Biochemist: The target is a PqqD family protein from Bacillota: MAIPFIMMSLDKPRKLRFGMGAMVEFEQLTGIKLMELNDEMSMDVCSKLLWIMLKQEDKELTLEKTCELIDEYAESITEVITAITKAIEAAFQKETNHPNVKPLKK

The starting nanobody is: QVQLQESGGGLVQAGGSLRLSCAASGRPIRIFRLGWYRQAPGKERELVATISIFGYAKYADSVRGRFTIARDNAKNTVYLQMNSLNPEDTAVYYCNARLIFPGESGPNDYWGQGTQVTVSS

A model of the two together, with the target as the first chain:
């Protein structure tokens, strides 16, 4: 089954995917079990999540470049968090055909 | 910016069940940590349950195993299923939404008006 994606406009339209492999990578990178996170989300966590989701379609993307994309193209951190949460919801809640809810930037 | 409205409270016999709902408007709940708090007469408001933006739930010890919090982002609603109720659960129950991402300081909490739950023996 293909892992669903969410679209996010940065330097170009980009796909965010978050499957089991990406979740394992996140846990290995941060030591954080994402499904147990109930505290405030740091900028470090936000940027690493976005990076891991973006690199599923752009294997050469670095964390540093991801931070630059956020700085230059994201209208707000809320936009980033919205995209992250939508991608996680799509991957793990099996809400196929979920409407594309655009980030507030438009 | 977020308005929260609880419903589903009422009078119930000990051992019974109730399901509270909290409908949100103004913004999608997807980006909020959601919670239920309660306040009994003469007591301070206390945490009952929270559910993270990733779906991870935490519960007060007094309700663990009896209460279940759930979020439905598509309906913009959070629920509290309360089973095996006892008179000590009698309180006004408040819905809470907290914006927990990094950024400028300031309170990011939103509260509902509350719904009364009364458990009779």
């Amino acid at each position: 089954m293909a892992i669903p994606f969410i679209m996010m406009s940065l330097d170009k339209p980009r796909k965010l995917r978050f499957g089991m492999g990406a979740m394992v990578e996140f846990e290995q990178l941060t030591g954080i079990k994402l499904m147990e996170l109930n505290d405030e989300m740091s900028m470090d966590v936000c940027s690493k999540l976005l990076w891991i989701m973006l690199k599923q379609e752009d294997k050469e993307l670095t964390l540093e470049k991801t931070c630059e994309l956020i700085d230059e193209y994201a209208e707000s951190i809320t936009e980033v968090i919205t995209a992250i949460t939508k991608a996680i919801e799509a991957a793990f809640q099996k809400e196929t055909n979920h409407p594309n809810v655009k980030p507030l930037k438009k | 910016q977020v308005q929260l409205q609880e419903s589903g409270g009422g009078l119930v016999q000990a051992g019974g069940s109730l399901r509270l709902s909290c409908a949100a408007s103004g913004r999608p709940i997807r980006i909020f940590r959601l919670g239920w708090y309660r306040q009994a007469p003469g007591k301070e408001r206390e945490l009952v349950a929270t559910i993270s933006i990733f779906g991870y739930a935490k519960y007060a010890d007094s309700v663990r195993g009896r209460f279940t919090i759930a979020r439905d982002n598509a309906k913009n609603t959070v629920y509290l299923q309360m089973n095996s109720l006892n008179p000590e659960d009698t309180a006004v129950y408040y819905c809470n939404a907290r914006l927990i991402f990094p950024g400028e300081s300031g309170p990011n909490d939103y509260w509902g008006q509350g719904t009364q739950v009364t458990v009779s023996s």

Structural biologist: The structures and the effect of each mutation are inferred from computational predictions, not measured.

Biochemist: What does Pro102Lys do in the binder's CDR3?

Structural biologist: Predicted binding is essentially unchanged, so the starting design remains our reference, the best so far. Proline rests against target Met41, Ser42 and Met43, while lysine meets Glu40 as the binder shifts. Framework Asn73 gains a hydrogen bond to target Glu89, perhaps compensating.

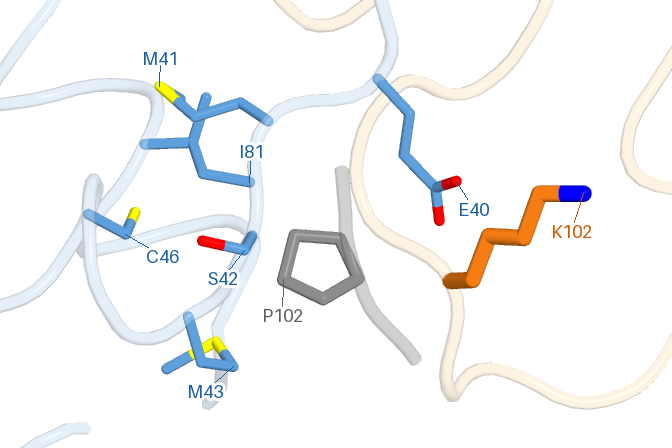
Pro102Lys near target Glu40 to Met43, with the old side chain gray, the new one orange and target residues blue. Here and below, any dashes link polar atoms that lie close in one sampled model; some don't hold up in repeat predictions, and the text doesn't count them.

Biochemist: And Pro102Arg?

Structural biologist: The calculation is again indifferent, and the reference stands. The binder moves and arginine only grazes target Glu40, suggesting that proline's contacts are dispensable here.

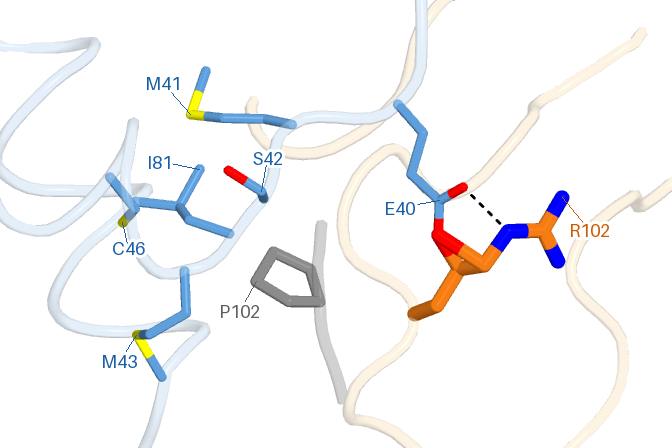
Pro102Arg beside target Glu40 to Met43.

Biochemist: What about Ser52Lys in CDR2?

Structural biologist: This mutant is a poorer predicted binder. Serine lightly brushes target Leu37 and Asn38, and with lysine the binder cannot be placed reliably. A long, charged side chain may not fit there.

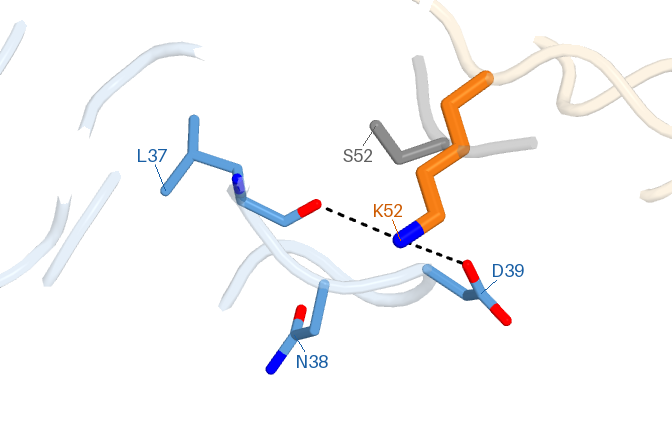
Ser52Lys with target Leu37, Asn38 and Asp39.

Biochemist: How does Arg30Val fare in CDR1?

Structural biologist: The calculation disfavors it. Arginine lies along target Thr85 and Lys86 and forms a salt bridge with Glu89. Valine, short and uncharged, cannot supply that bridge, which may be why the binder's position becomes uncertain.

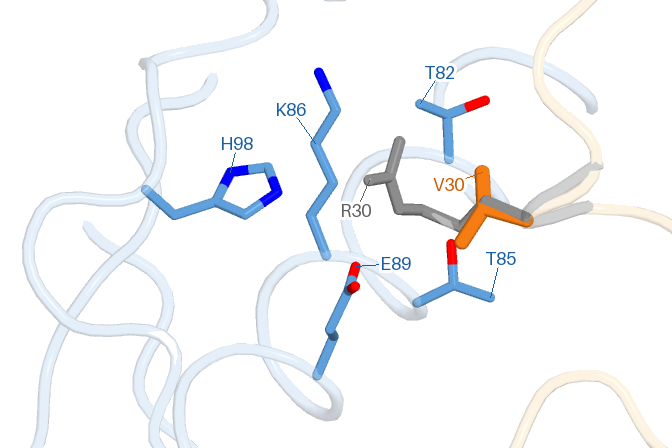
Arg30Val overlaid on the reference pose, near target Thr85, Lys86 and Glu89.

Biochemist: And Arg33Thr, in the same loop?

Structural biologist: It is a better predicted binder and becomes the reference. Arginine leans on target Asn38, whereas threonine's hydroxyl hydrogen-bonds to that residue's backbone. The binder also resettles, adding packing between Arg30 and target Glu89, Ile31 and target Thr85, and Tyr56 and target Leu34. The gain could come from the bond, the repositioning or both.

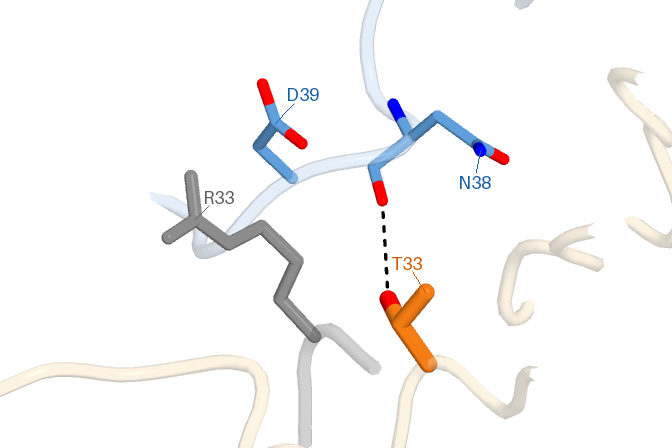
Arg33Thr next to target Asn38 and Asp39.

Biochemist: What happens with Pro107Arg in CDR3?

Structural biologist: It is strongly disfavored by the calculation. The binder shifts, but neither residue touches the target consistently, so contacts don't explain the result. Proline's rigid ring might help shape the loop.

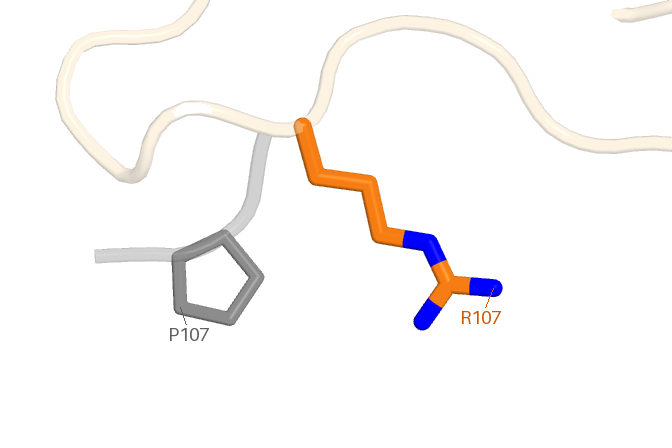
Pro107Arg, with no target residue near enough to draw.

Biochemist: What about Arg30Ile?

Structural biologist: That gives a much poorer predicted binder, with no dependable placement. Isoleucine offers hydrocarbon for packing, but presumably cannot replace arginine's reach and charge pairing with target Glu89.

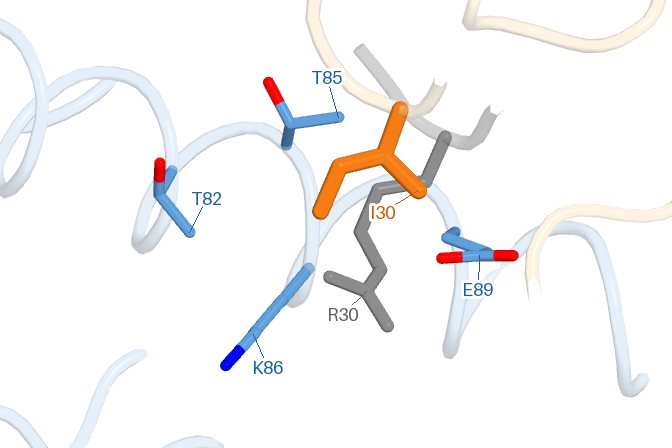
Arg30Ile with target Thr85, Lys86 and Glu89.

Biochemist: And Thr50Pro+Pro102Ala, in CDR2 and CDR3?

Structural biologist: The pair is disfavored by the calculation. Thr50's hydrogen bond to target Asn38 disappears, as does the contact Pro102 makes with target Glu40 in this reference. Neither replacement finds a steady partner, and the shifted binder loses Arg30's packing against target Glu89. Earlier tolerance at position 102 casts suspicion on Thr50Pro, but the effects aren't separated.

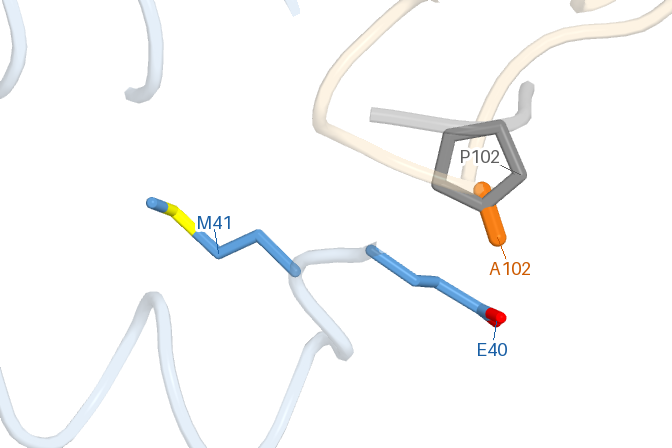
Pro102Ala near target Glu40 and Met41.

Biochemist: How does Arg30Val behave now that Thr33 is present?

Structural biologist: It is a far poorer predicted binder than the reference. Its docking is again uncertain, consistent with a need for arginine's contacts along the target helix bearing Thr85, Lys86 and Glu89.

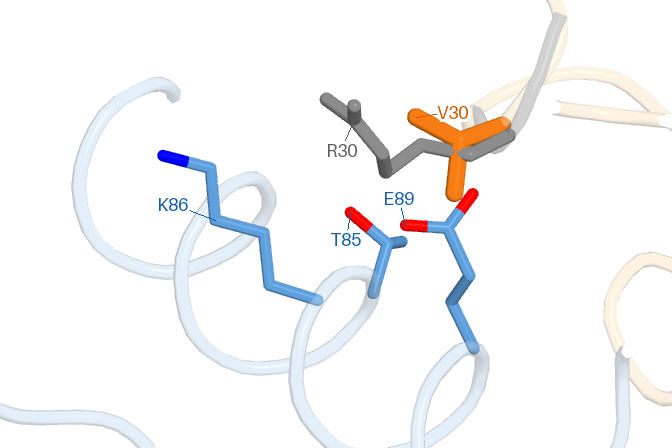
Arg30Val superimposed on the reference pose, beside target Thr85, Lys86 and Glu89.

Biochemist: What does Ile51Arg do in CDR2?

Structural biologist: The calculation heavily disfavors it and finds no convincing arrangement. Isoleucine hardly reaches target Asn38, so lost contact explains little. This position usually faces the nanobody's core, where a charge could unsettle the loop.

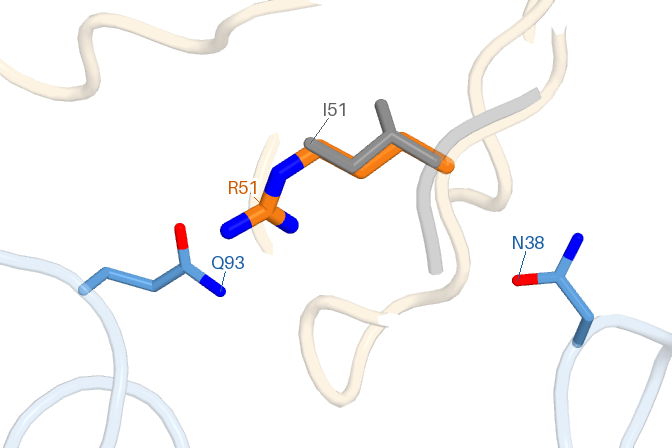
Ile51Arg laid over the reference pose, with target Asn38 and Gln93.

Biochemist: And Phe54Trp, further along CDR2?

Structural biologist: It is a much poorer predicted binder. Phenylalanine sits in a hydrophobic patch of target Phe18, Leu34, Leu37, Ile88 and Phe92. Tryptophan keeps Leu37 and Ile88 but otherwise meets Met41, Leu49, Ile84, Thr85 and Asn38, hydrogen-bonding to the last one's backbone. Binder Thr33 trades its bond to Asn38 for one to Asp39, while Arg30 and Ile31 slide toward target Thr82 and Thr78, losing their packing against Glu89 and Thr85. The larger ring seems to displace the binder, despite making contacts of its own.

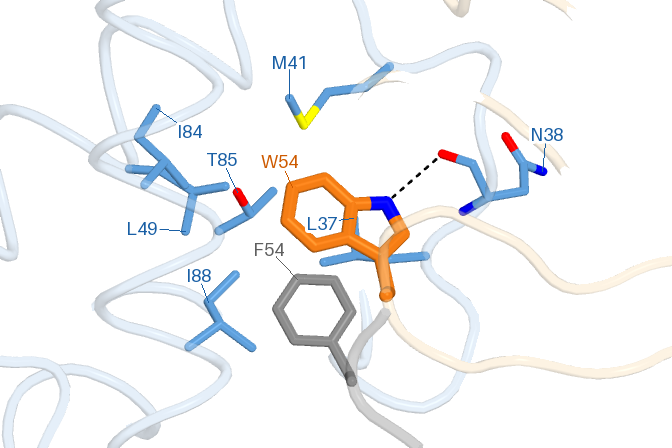
Phe54Trp among target Leu37, Asn38, Met41, Leu49, Ile84, Thr85 and Ile88.

Biochemist: What about Ile53Thr+Tyr56Phe, both in CDR2?

Structural biologist: Together they make a poorer predicted binder. Ile53 skims target Met41, Thr85 and Ile88, whereas threonine hydrogen-bonds to Asp39. Phe56 keeps tyrosine's contacts with target Leu34 and Met35. Binder Arg30 and Ile31 slide as they do with Phe54Trp, and Thr33 loses its bond to target Asn38. The new hydrogen bonds may come at the expense of the overall fit.

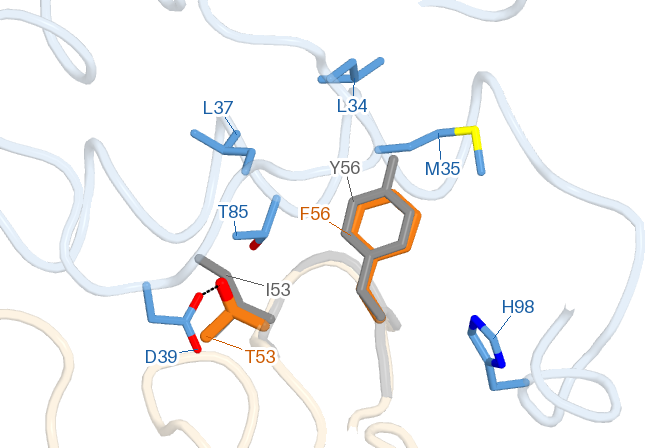
Ile53Thr+Tyr56Phe, with the old binder laid onto the new pose, near target Leu34, Met35, Asp39 and Thr85.

Biochemist: And Arg30Asn+Ser52Thr?

Structural biologist: This mutant is strongly disfavored by the calculation, and its placement is unreliable. In the reference, Arg30 pairs with target Glu89, while Ser52 nestles against target Asn38 with a backbone hydrogen bond. Losing arginine could be enough, given the other mutations there, so threonine's share is unknown.

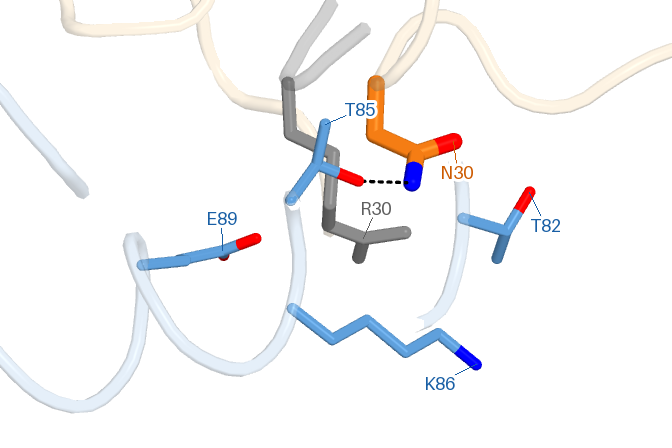
Arg30Asn facing target Thr85, Lys86 and Glu89.

Biochemist: What does Tyr56Phe do alone?

Structural biologist: The calculation favors it, and it joins Thr33 in the new reference. The ring still touches target Leu34 and Met35 and now reaches Phe92. Removing the hydroxyl probably suits these nonpolar neighbors. This also points to Ile53Thr as the liability in the earlier pair.

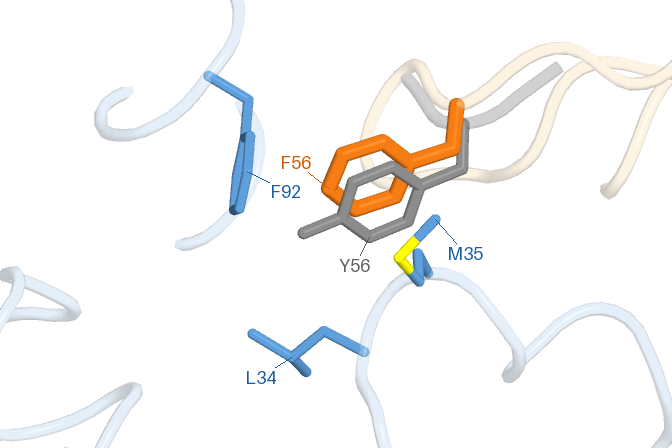
Tyr56Phe with target Leu34, Met35 and Phe92.

Biochemist: How about Thr33Arg+Glu104Asp, in CDR1 and CDR3?

Structural biologist: The result is a better predicted binder, and both mutations enter the reference. The restored Arg33 lies against target Asn38 without threonine's hydrogen bond, and the shorter Asp104 gives up glutamate's contact with target Ile81. Binder Arg98 gains a salt bridge to target Asp39, while Arg30 loses a hydrogen bond to target Thr85. The bridge may outweigh the losses, but neither mutation can be credited alone. Since threonine is favored earlier, the preference at position 33 may depend on context.

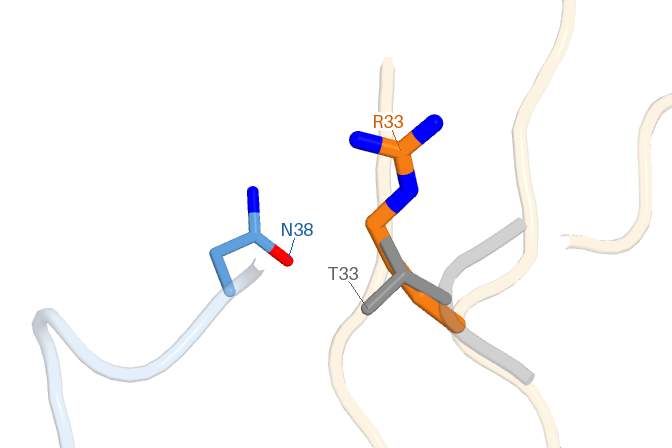
Thr33Arg beside target Asn38.

Biochemist: What happens with Ile100Ala in CDR3?

Structural biologist: It is disfavored by the calculation. The main-chain hydrogen bond with target Met41 survives, but isoleucine's packing across Asp39, Glu40 and Met41 is gone. The binder shifts, gaining contacts with target Thr78 and Thr82 and a salt bridge to Asp39, while its Ile31, Phe54 and Asn73 lose touch with Thr85, Phe92 and Glu89, respectively. Isoleucine's bulk probably helps keep it aligned.

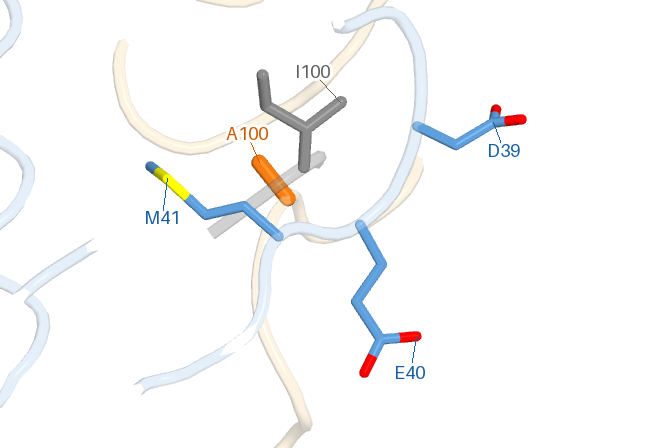
Ile100Ala against target Asp39, Glu40 and Met41.

Biochemist: And Ile31Asp in CDR1?

Structural biologist: This is a better predicted binder and takes over as the reference. Isoleucine touches target Ile81 and Thr85; aspartate keeps the Ile81 contact and hydrogen-bonds to Thr85, whose hydroxyl plausibly suits a polar partner. Binder Arg33 replaces Arg98 in the salt bridge with target Asp39, Arg30 gains packing against target Glu89, and Asp104 meets target Ile81.

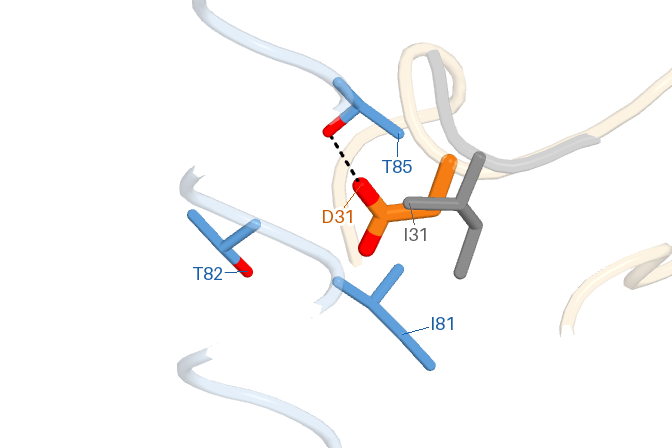
Ile31Asp near target Ile81, Thr82 and Thr85.

Biochemist: Which design is best overall?

Structural biologist: That last reference, a far better predicted binder than the start. It carries Ile31Asp+Tyr56Phe+Glu104Asp, with position 33 back to arginine, and its interface is confidently modelled. Numbered sequentially like every chain here, rather than by an antibody scheme, it reads: QVQLQESGGGLVQAGGSLRLSCAASGRPIRDFRLGWYRQAPGKERELVATISIFGFAKYADSVRGRFTIARDNAKNTVYLQMNSLNPEDTAVYYCNARLIFPGDSGPNDYWGQGTQVTVSS

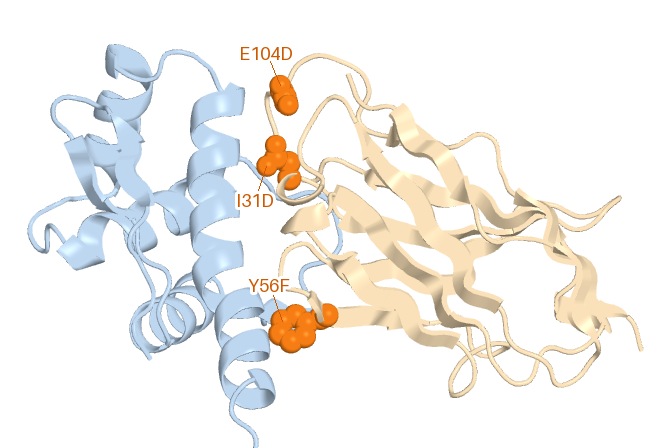
The final complex, with the target pale blue, the binder pale orange and side chains that differ from the start as orange spheres.

Biochemist: So what does this target want from a binder?

Structural biologist: The predictions favor hydrophobic packing supported by well-placed polar groups. Phenylalanines at binder positions 54 and 56 cover the target patch around Leu34, Ile88 and Phe92. In CDR3, a bulky Ile100 lies against target Met41, with Phe101 packing nearby.

Among polar residues, they favor Arg30 for target Glu89 and Asp31 for target Thr85. Binder Thr50 and Arg33 hydrogen-bond to target Asn38, Arg33 also pairs with Asp39, and in the final model Asp104 bonds to target Thr78. Position 102 appears more forgiving.

They argue against shorter, uncharged residues at binder position 30, tryptophan at 54, alanine at 100, and long, positive side chains at 51, 52 or 107. Proline at 50 and threonine at 53 are also suspect, though each appears only in a double mutant.